# A nanobody against the copper resistance protein of *Helicobacter marmotae*

Target sequence: MCMAFSLSYGFEKVITNKDDFEITLSSPKNFTSGHNSFEVSIKKDHALIKAEGLKVSFIMPEMPGMPKMTENAQLEAKDTKFLGQVSLPHGGTWQIRISFMYQGGEQRARSSIDF

Starting nanobody, numbered sequentially along the chain: EVQLVESGGGLVQPGGSLRLSCAASGRTSSIIYMAWFRQAPGQEREFVAGIIVASGLTLYADSVRGRFTNSRDNSKNTLYLQMNSLRAEDTAVYYCAAVALLEPGDSDPPYPQIYWGQGTLVTVSS

Here is the predicted structure of the unmutated complex.
Amino acid sequence: MCMAFSLSYGFEKVITNKDDFEITLSSPKNFTSGHNSFEVSIKKDHALIKAEGLKVSFIMPEMPGMPKMTENAQLEAKDTKFLGQVSLPHGGTWQIRISFMYQGGEQRARSSIDF
Amino acid sequence: EVQLVESGGGLVQPGGSLRLSCAASGRTSSIIYMAWFRQAPGQEREFVAGIIVASGLTLYADSVRGRFTNSRDNSKNTLYLQMNSLRAEDTAVYYCAAVALLEPGDSDPPYPQIYWGQGTLVTVSS
Repeated sequence: MCMAFSLSYGFEKVITNKDDFEITLSSPKNFTSGHNSFEVSIKKDHALIKAEGLKVSFIMPEMPGMPKMTENAQLEAKDTKFLGQVSLPHGGTWQIRISFMYQGGEQRARSSIDF
Repeated sequence: EVQLVESGGGLVQPGGSLRLSCAASGRTSSIIYMAWFRQAPGQEREFVAGIIVASGLTLYADSVRGRFTNSRDNSKNTLYLQMNSLRAEDTAVYYCAAVALLEPGDSDPPYPQIYWGQGTLVTVSS
């Protein structure tokens, strides 16, 4: 078996929250200032699930000379995955906050991205 | 956790230049932002310049824009402030600051913690 070599400039982040949901954020290219696209999928017990009310926010904390910023992604559901769009005015260390509903319960996860 | 040491201050004539350095040590991998502040006698500490570590984006107070340049070493442990066209009004103690994201616990979000250096004196006088 031969693994093909691929030149990829993207990311894949896998987060397991406290209730053992596995959230995957991915993009075929690294984020830049301006418009960015990404994909979200969620697993429970190794199976993709349909989450409701998915929200993904990108947060830059307030720092001296720089106001706090919050950018909420636009999300479009495609079967068991979500396609996300977000515009970020500049690079930096952006905090990512994820929430969704599953079987009537709220789930949360956190991540970050540097660019 | 993070220690900051400034250097490069001194006495300089109006119109002159100085370069300040700030060496960071300790848990430097958690630093996301570094900045220079200054405090003149009888005044509150004021923001001078900042730099976002991940992107290299720099920010300046209006009073220093075009005269001061904030930059970081490729080693990512030292912040510099190149001060040109110095004026008497730039006389102050200059402080380095760093913001680090700390992970407080499993369920809590990271929070920013600011660290300060001891300062370095810049005197602009004829």

Nothing here was measured in a laboratory: the structures, and the verdict on each mutation, are all computed by a structure prediction model.

## S55N and G105S

Q: Is predicted binding lost with S55N and G105S together?

A: Yes, predicted binding declines, and the starting design stays the running best. Ser55, in CDR2, packs against the target's Gly91, while Gly105, in CDR3, only grazes the target's Arg110. In the mutant, neither new residue is placed with confidence, so its contacts can't be read. One possible reason is that asparagine, bulkier than serine, fits less easily beside Gly91, but the pair doesn't show which mutation matters.

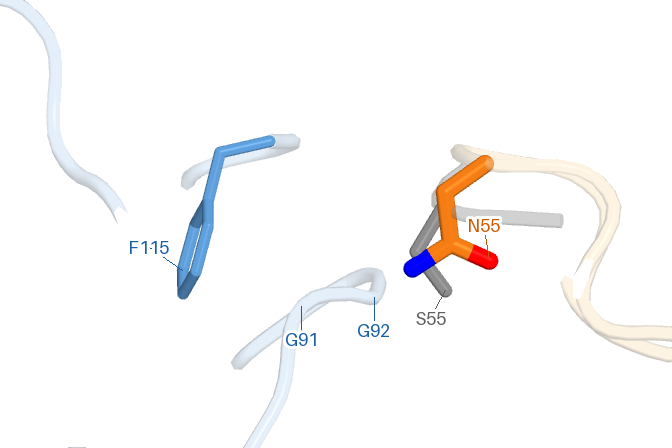
Close-up of S55N, with the old side chain in gray, the new one in orange and the target's Gly91, Gly92 and Phe115 in blue. These views use one predicted model apiece and draw its polar contacts as dashes; the description keeps to bonds found in a majority of the models.

## Y33F and G105M

Q: Quick sanity check on Y33F with G105M: predicted gain, loss, or wash?

A: A predicted loss, so the running best is unchanged. Tyr33, in CDR1, packs on the target's Met63 and Pro64, and its side chain hydrogen-bonds to the backbone of Pro64. Phenylalanine keeps the ring but has no hydroxyl, so it can't make that bond, which may be part of the cost. The model is unsure where both new residues sit, and G105M changes at the same time, so the blame can't be assigned.

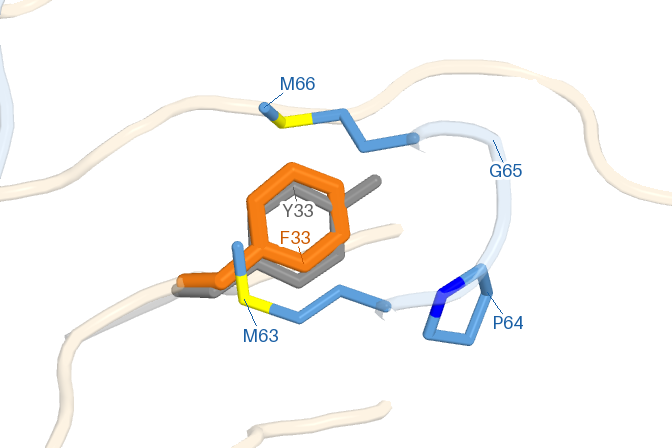
Close-up of Y33F, with the old side chain in gray, the new one in orange and the target's Met63, Pro64, Gly65 and Met66 in blue.

## I52F and E103P

Q: How would you characterise the predicted impact of I52F and E103P on the bound state?

A: The bound state is predicted to be strongly stabilised, and this mutant becomes the running best. Ile52, in CDR2, packs only on the target's Met66. Phe52 reaches Met60, Met63, Met66, Gly92 and Thr93. Its larger nonpolar surface probably suits this methionine-rich patch. Position 103, in CDR3, has no steady target contact before or after.

The whole pose shifts too, so the gain isn't purely local. Ser55 now packs on the target's Phe115 and Pro110 on its Ile59, while Tyr33 gives up its hydrogen bond to Pro64. That bond is evidently not indispensable in the model.

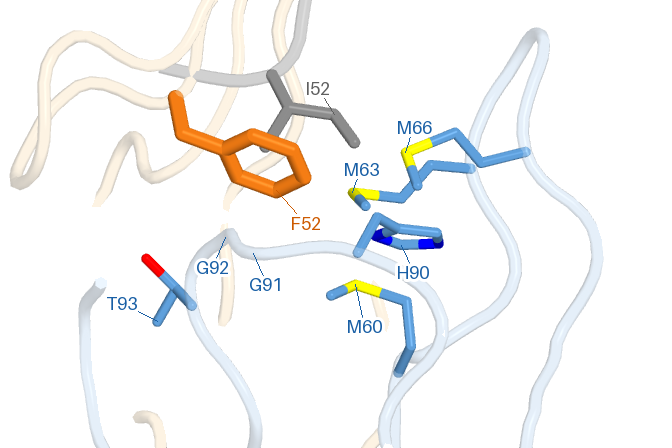
Close-up of I52F, with the old side chain in gray, the new one in orange and the target's Met60, Met63, Met66, His90, Gly91, Gly92 and Thr93 in blue.

## G105R, S107R and P112T

Q: Would you be so kind as to tell me whether the G105R, S107R and P112T mutant is predicted to bind the target more tightly or more loosely than the running best does?

A: Much more loosely, unfortunately, by prediction; the running best stays. All three positions are in CDR3. In the running best, the backbone of Gly105 hydrogen-bonds to the target's Arg110, and Arg105 loses that bond. Arg107 keeps the backbone bond that Ser107 makes to the target's Arg97, and Thr112 still packs on Pro61, as Pro112 does. The likeliest problem is charge: two extra arginines arrive where the target already presents arginines of its own.

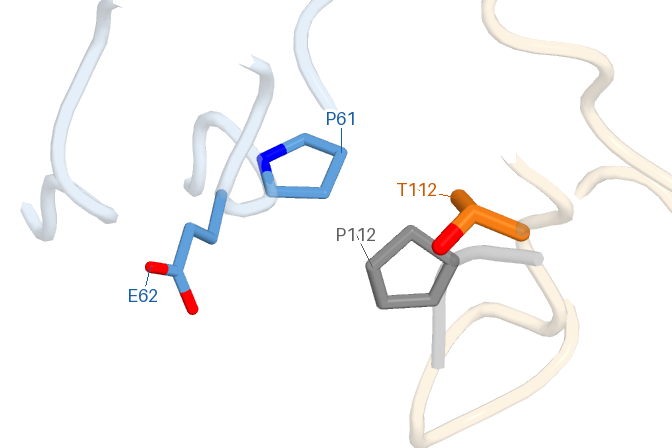
Close-up of P112T, with the old side chain in gray, the new one in orange and the target's Pro61 and Glu62 in blue.

## D108Y and P110M

Q: Is predicted binding lost with D108Y and P110M?

A: Yes, predicted binding declines sharply, and the running best is kept. Asp108, in CDR3, forms a salt bridge with the target's Arg97. Tyr108 packs on Arg108 and Arg110 instead, but it has no negative charge with which to replace the bridge. Nearby, Pro110 packs on the target's Ile59, Gln95 and Arg97, whereas Met110 hardly meets Gln95. Either loss could matter, and the pair doesn't separate them.

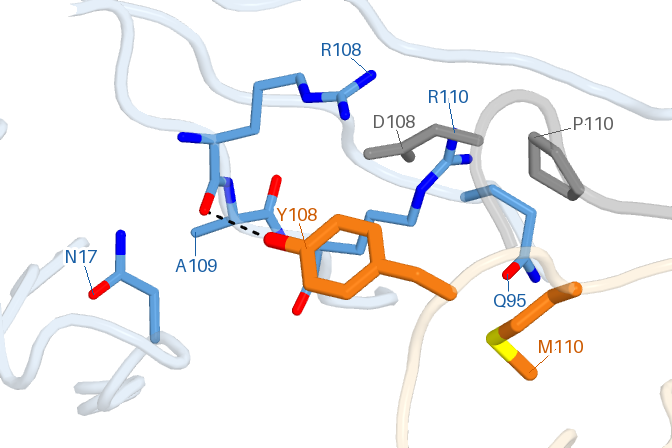
Close-up of D108Y and P110M, with the old binder laid onto the new pose, old side chains in gray, new ones in orange and the target's Asn17, Gln95, Arg108, Ala109 and Arg110 in blue.

## G105S and D108Y

Q: Quick sanity check on G105S with D108Y: predicted gain, loss, or wash?

A: A large predicted loss, and the running best stands. Tyr108 packs on the target's Arg97 and Arg108, but the salt bridge from Asp108 to Arg97 is gone. Ser105 lacks the backbone hydrogen bond that Gly105 makes to Arg110. Pro110, though unmutated, drops its contacts with Ile59, Gln95 and Arg97. Tyr33 regains its bond to the Pro64 backbone, yet that doesn't rescue the mutant. Losing the negative charge beside Arg97 is a plausible cause, though not an isolated one.

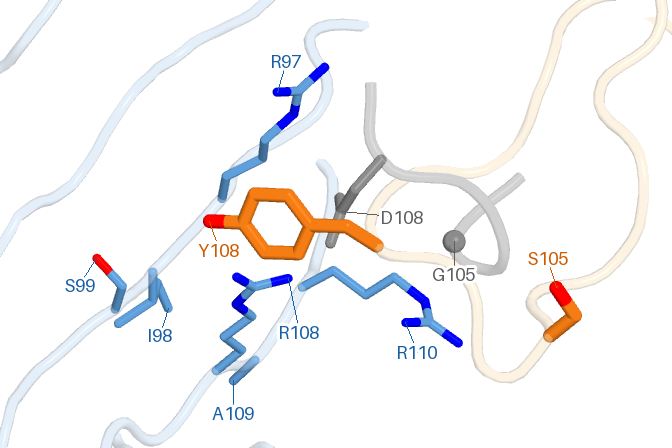
Close-up of D108Y and G105S, with the old side chains in gray, the new ones in orange and the target's Arg97, Ile98, Ser99, Arg108, Ala109 and Arg110 in blue.

## I32L and D108P

Q: How would you characterise the predicted impact of I32L and D108P on the bound state?

A: The bound state is predicted to be strongly destabilised, so the running best carries on. Ile32, in CDR1, packs on the target's Thr93, and leucine is a close relative of similar size. D108P is the more drastic change, since proline can't offer the charge that Asp108 gives Arg97. That makes it the likelier culprit, but neither new residue is confidently placed, so the contacts can't confirm it.

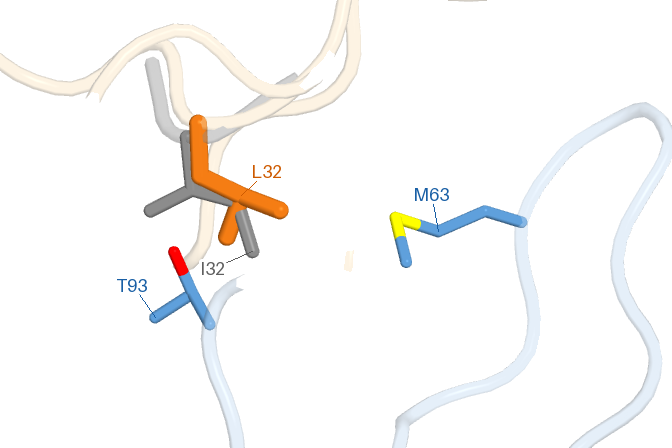
Close-up of I32L, with the old side chain in gray, the new one in orange and the target's Met63 and Thr93 in blue.

## F52S and D108W

Q: Would you be so kind as to tell me whether the F52S and D108W mutant is predicted to bind the target more tightly or more loosely than the running best does?

A: Far more loosely, according to the prediction, and the running best remains. Phe52 packs across Met60, Met63, Met66, Gly92 and Thr93 of the target; Ser52 only brushes Gly92 and Thr93. Trp108 packs on Arg110 but ends the salt bridge to Arg97. The pose shifts as well. Serine is probably too small and polar to cover the methionines, though the loss at 108 is mixed in.

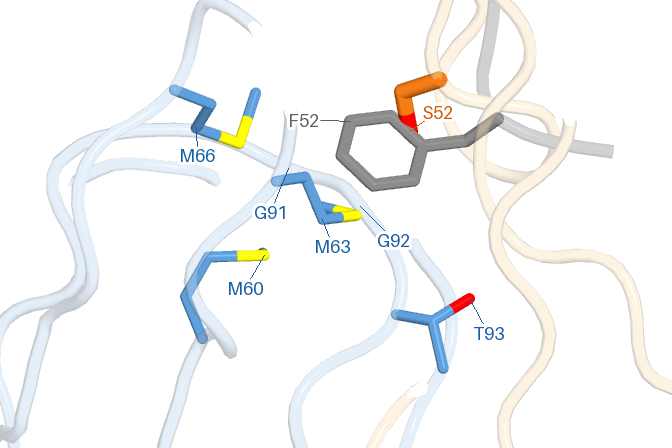
Close-up of F52S, with the old side chain in gray, the new one in orange and the target's Met60, Met63, Met66, Gly91, Gly92 and Thr93 in blue.

## F52E and D108Y

Q: Is predicted binding lost with F52E and D108Y?

A: Yes, it is predicted to fall a long way, and the running best holds. The mutant isn't placed confidently at either position, so there are no new contacts to interpret. What disappears is Phe52's broad packing on the methionine patch and Asp108's salt bridge with Arg97. A charged glutamate is likely to be a poor match for such a nonpolar surface, but D108Y may contribute just as much.

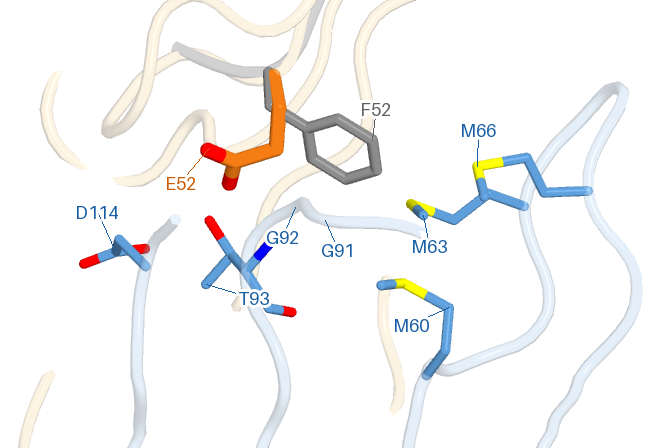
Close-up of F52E, with the mutant laid onto the earlier design's pose, the old side chain in gray, the new one in orange and the target's Met60, Met63, Met66, Gly91, Gly92, Thr93 and Asp114 in blue.

## V99A, G105S and Q113T

Q: Quick sanity check on V99A, G105S and Q113T: predicted gain, loss, or wash?

A: A predicted gain, and this mutant becomes the running best. All three positions are in CDR3. Ala99 still packs on the target's Met63, as Val99 does. Ser105 loses the backbone bond to Arg110, and position 113 has no steady contact either way. The visible gains are elsewhere: Ile32 packs on Met63, Tyr33 bonds to the Pro64 backbone and the binder's Ala97 packs on Pro64. The smaller alanine may give its neighbours more room, but the contacts don't settle which mutation helps.

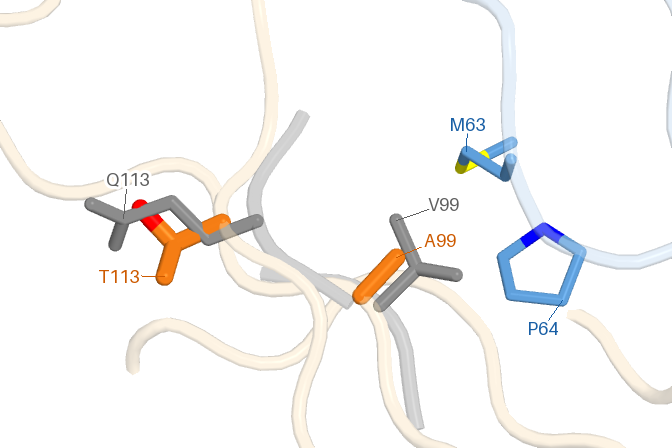
Close-up of V99A and Q113T, with the old side chains in gray, the new ones in orange and the target's Met63 and Pro64 in blue.

## F52L and D108Y

Q: How would you characterise the predicted impact of F52L and D108Y on the bound state?

A: The bound state is predicted to be essentially unaltered, and the running best is retained. Leu52 packs on the target's Met66, His90 and Gly92, a smaller set than Phe52 covers, but still a nonpolar one. Asp108 has salt bridges with Arg97 and Arg110, while Tyr108 merely skims Arg110. In CDR2, Ser55 trades its contacts with Phe115 for packing on Gly91, and Ala54 now meets Gly92. These gains may offset the lost charge pairing, which would explain why D108Y costs so little here.

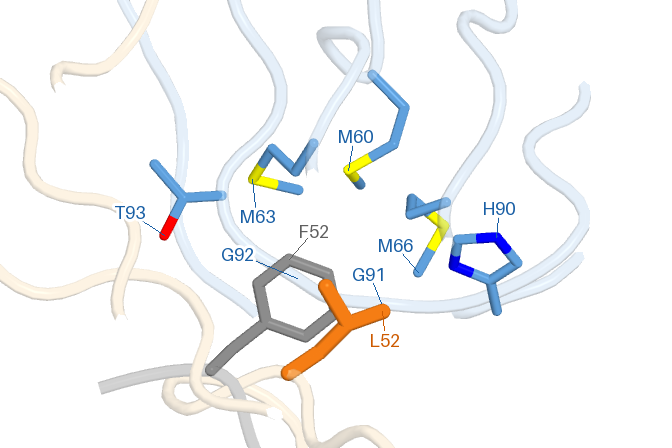
Close-up of F52L, with the old side chain in gray, the new one in orange and the target's Met60, Met63, Met66, His90, Gly91, Gly92 and Thr93 in blue.

## F52L and L57F

Q: Would you be so kind as to tell me whether the F52L and L57F mutant is predicted to bind the target more tightly or more loosely than the running best does?

A: More tightly, by prediction, and it takes over as the running best. Leu52 packs on the target's Met60, Met66, His90 and Gly92. Also in CDR2, Leu57 packs on Gly91, whereas Phe57 packs on His90, where an aromatic ring probably makes a good partner for the histidine. Ala54 gains Gly92 and Ser55 gains Gly91, at the price of Ser55's contacts with Phe115. The two mutations arrive together, so the credit is shared.

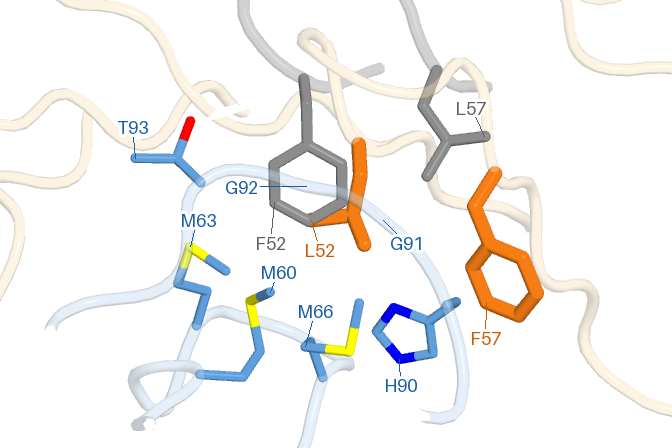
Close-up of F52L and L57F, with the old side chains in gray, the new ones in orange and the target's Met60, Met63, Met66, His90, Gly91, Gly92 and Thr93 in blue.

## A54K and P110R

Q: Is predicted binding lost with A54K and P110R?

A: Yes, predicted binding declines, and the running best stays put. Lys54, in CDR2, packs on the target's Gly92 and Asp114, just as Ala54 does. In CDR3, Pro110 packs on Ile59, Gln95 and Arg97, but Arg110 of the binder brings a positive charge close to the target's Arg97. Repulsion between like charges is the likelier reason, although A54K isn't tested alone.

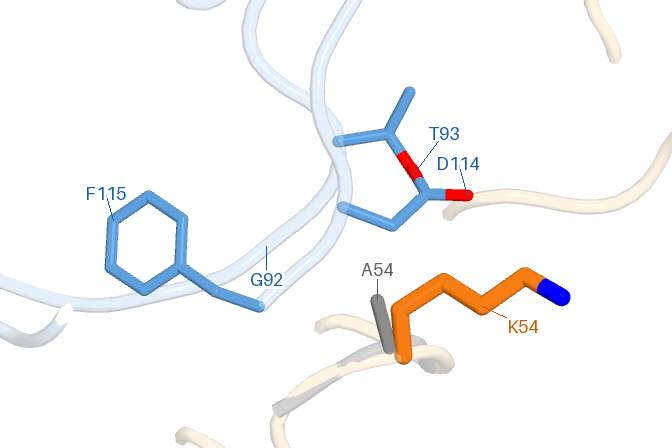
Close-up of A54K, with the old side chain in gray, the new one in orange and the target's Gly92, Thr93, Asp114 and Phe115 in blue.

## F57I and P110A

Q: Quick sanity check on F57I with P110A: predicted gain, loss, or wash?

A: A large predicted loss, leaving the running best in place. Ile57 still packs on the target's His90 and adds Gly91, but it has no aromatic ring. Ala110 scarcely touches Pro61 and gives up Pro110's packing on Ile59, Gln95 and Arg97. Leu52 also loses Met60. Alanine's smaller surface probably accounts for part of the loss; how much belongs to F57I is unclear.

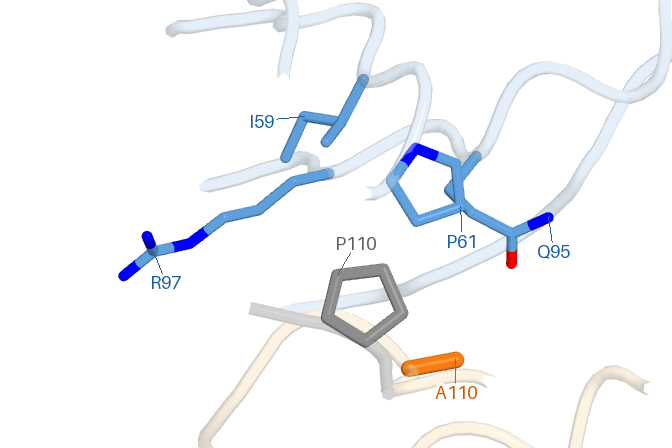
Close-up of P110A, with the old side chain in gray, the new one in orange and the target's Ile59, Pro61, Gln95 and Arg97 in blue.

## A54F, L59W and P110A

Q: How would you characterise the predicted impact of A54F, L59W and P110A on the bound state?

A: The bound state is predicted to be destabilised, and the running best is unchanged. Two CDR2 positions find new packing: Phe54 on the target's Asp114 and Phe115, and Trp59 on Met66, which Leu59 barely reaches. Against that, Phe54 leaves Gly92 and Tyr33 leaves Met66. Ala110 makes a backbone hydrogen bond to Gln95 but loses proline's packing there and on Ile59 and Arg97. That lost nonpolar surface may outweigh the gains, though three mutations are entangled.

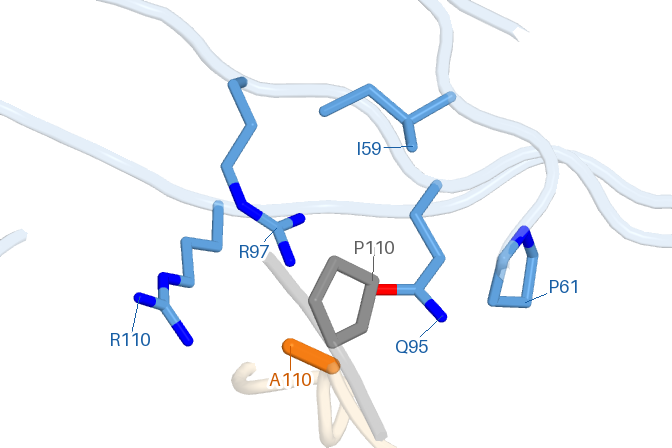
Close-up of P110A, with the old side chain in gray, the new one in orange and the target's Ile59, Pro61, Gln95, Arg97 and Arg110 in blue.

## I32Y and S55Y

Q: Would you be so kind as to tell me whether the I32Y and S55Y mutant is predicted to bind the target more tightly or more loosely than the running best does?

A: Much more loosely, the model predicts, and the running best survives. Taken alone, the new contacts look attractive. Tyr32 packs on the target's Met60, Pro61 and Met63, and its side chain hydrogen-bonds to the backbone of Pro61 and Glu62; Tyr55 packs on His90 and Gly91. But Leu52 loses Met60 and Met66, and Phe57 loses His90. The two bulky tyrosines may be displacing side chains that already fit.

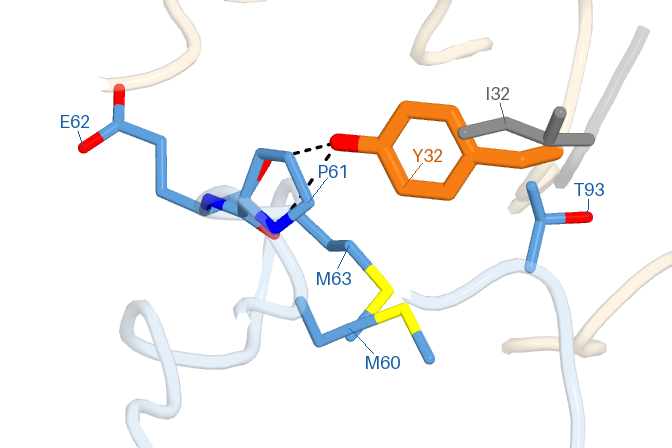
Close-up of I32Y, with the old side chain in gray, the new one in orange and the target's Met60, Pro61, Glu62, Met63 and Thr93 in blue.

## S55F and S105Y

Q: Is predicted binding lost with S55F and S105Y?

A: Yes, and the predicted drop is large, so the running best is not replaced. Phe55 packs on the target's His90, Gly91 and Phe115, more than Ser55 manages with Gly91 alone. Tyr105, however, loses the backbone hydrogen bond that Ser105 makes to Arg110, and Pro110 lets go of Ile59 and Gln95. Added bulk may be disturbing the fit, but the contacts don't show which mutation is responsible.

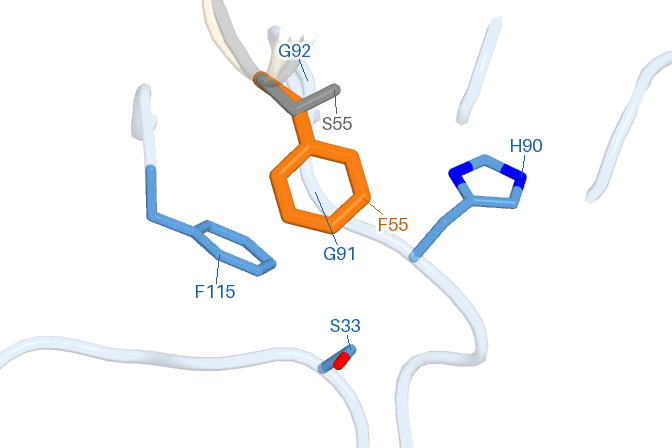
Close-up of S55F, with the old side chain in gray, the new one in orange and the target's Ser33, His90, Gly91, Gly92 and Phe115 in blue.

## The overall best design

Q: Which design finishes as the overall best?

A: The mutant that brought in F52L and L57F, which is predicted to be far better than the starting design. Relative to that start, it carries I52L, L57F, V99A, E103P, G105S and Q113T.

Final sequence: EVQLVESGGGLVQPGGSLRLSCAASGRTSSIIYMAWFRQAPGQEREFVAGILVASGFTLYADSVRGRFTNSRDNSKNTLYLQMNSLRAEDTAVYYCAAAALLPPSDSDPPYPTIYWGQGTLVTVSS

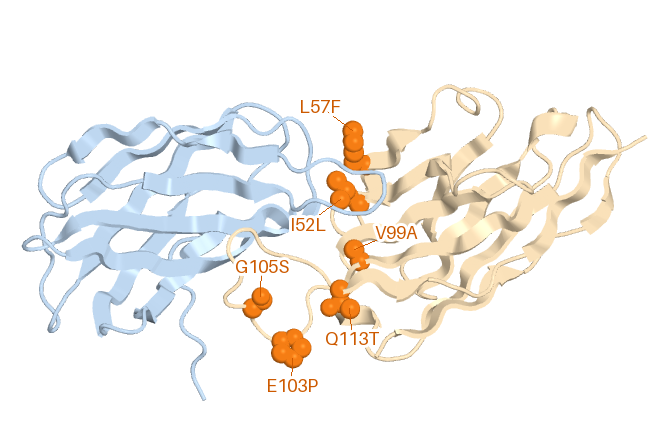
The whole final complex, with the target in pale blue, the binder in pale orange and the side chains that differ from the start shown as orange spheres.

## What this target wants from a binder

Q: Which binder positions carry the interface, and what should each one hold?

A: In CDR2, the predictions favor a sizeable nonpolar residue at 52, facing the target's Met60, Met66 and Gly92. Phenylalanine and leucine both appear in improved designs, while serine and glutamate appear only in mutants that fall far behind, always alongside a change at 108. At 57, phenylalanine beside His90 is favored. At 55, small serine against Gly91 looks safest, since asparagine, tyrosine and phenylalanine all come with losses, though never alone.

In CDR1, Ile32 packs on Met63 and Thr93, and Tyr33 combines packing with a hydrogen bond to the Pro64 backbone. That bond seems helpful rather than essential.

In CDR3, a small nonpolar residue at 99 is enough to meet Met63. Asp108 pairs with Arg97, and most mutants without it lose heavily, although D108Y with F52L comes out about even. Pro110 packs on Ile59, Gln95 and Arg97; methionine, arginine and alanine there all accompany losses.

Q: And what is best avoided?

A: The predictions disfavor extra positive charge near the target's Arg97 and Arg110, and polar or charged side chains against its methionines. They also urge caution with bulk at 32 and 55: a larger residue can gain contacts of its own while its neighbours lose theirs. Most of these mutations were tried in company, so each lesson is a lead to test one mutation at a time, and real binding remains unknown.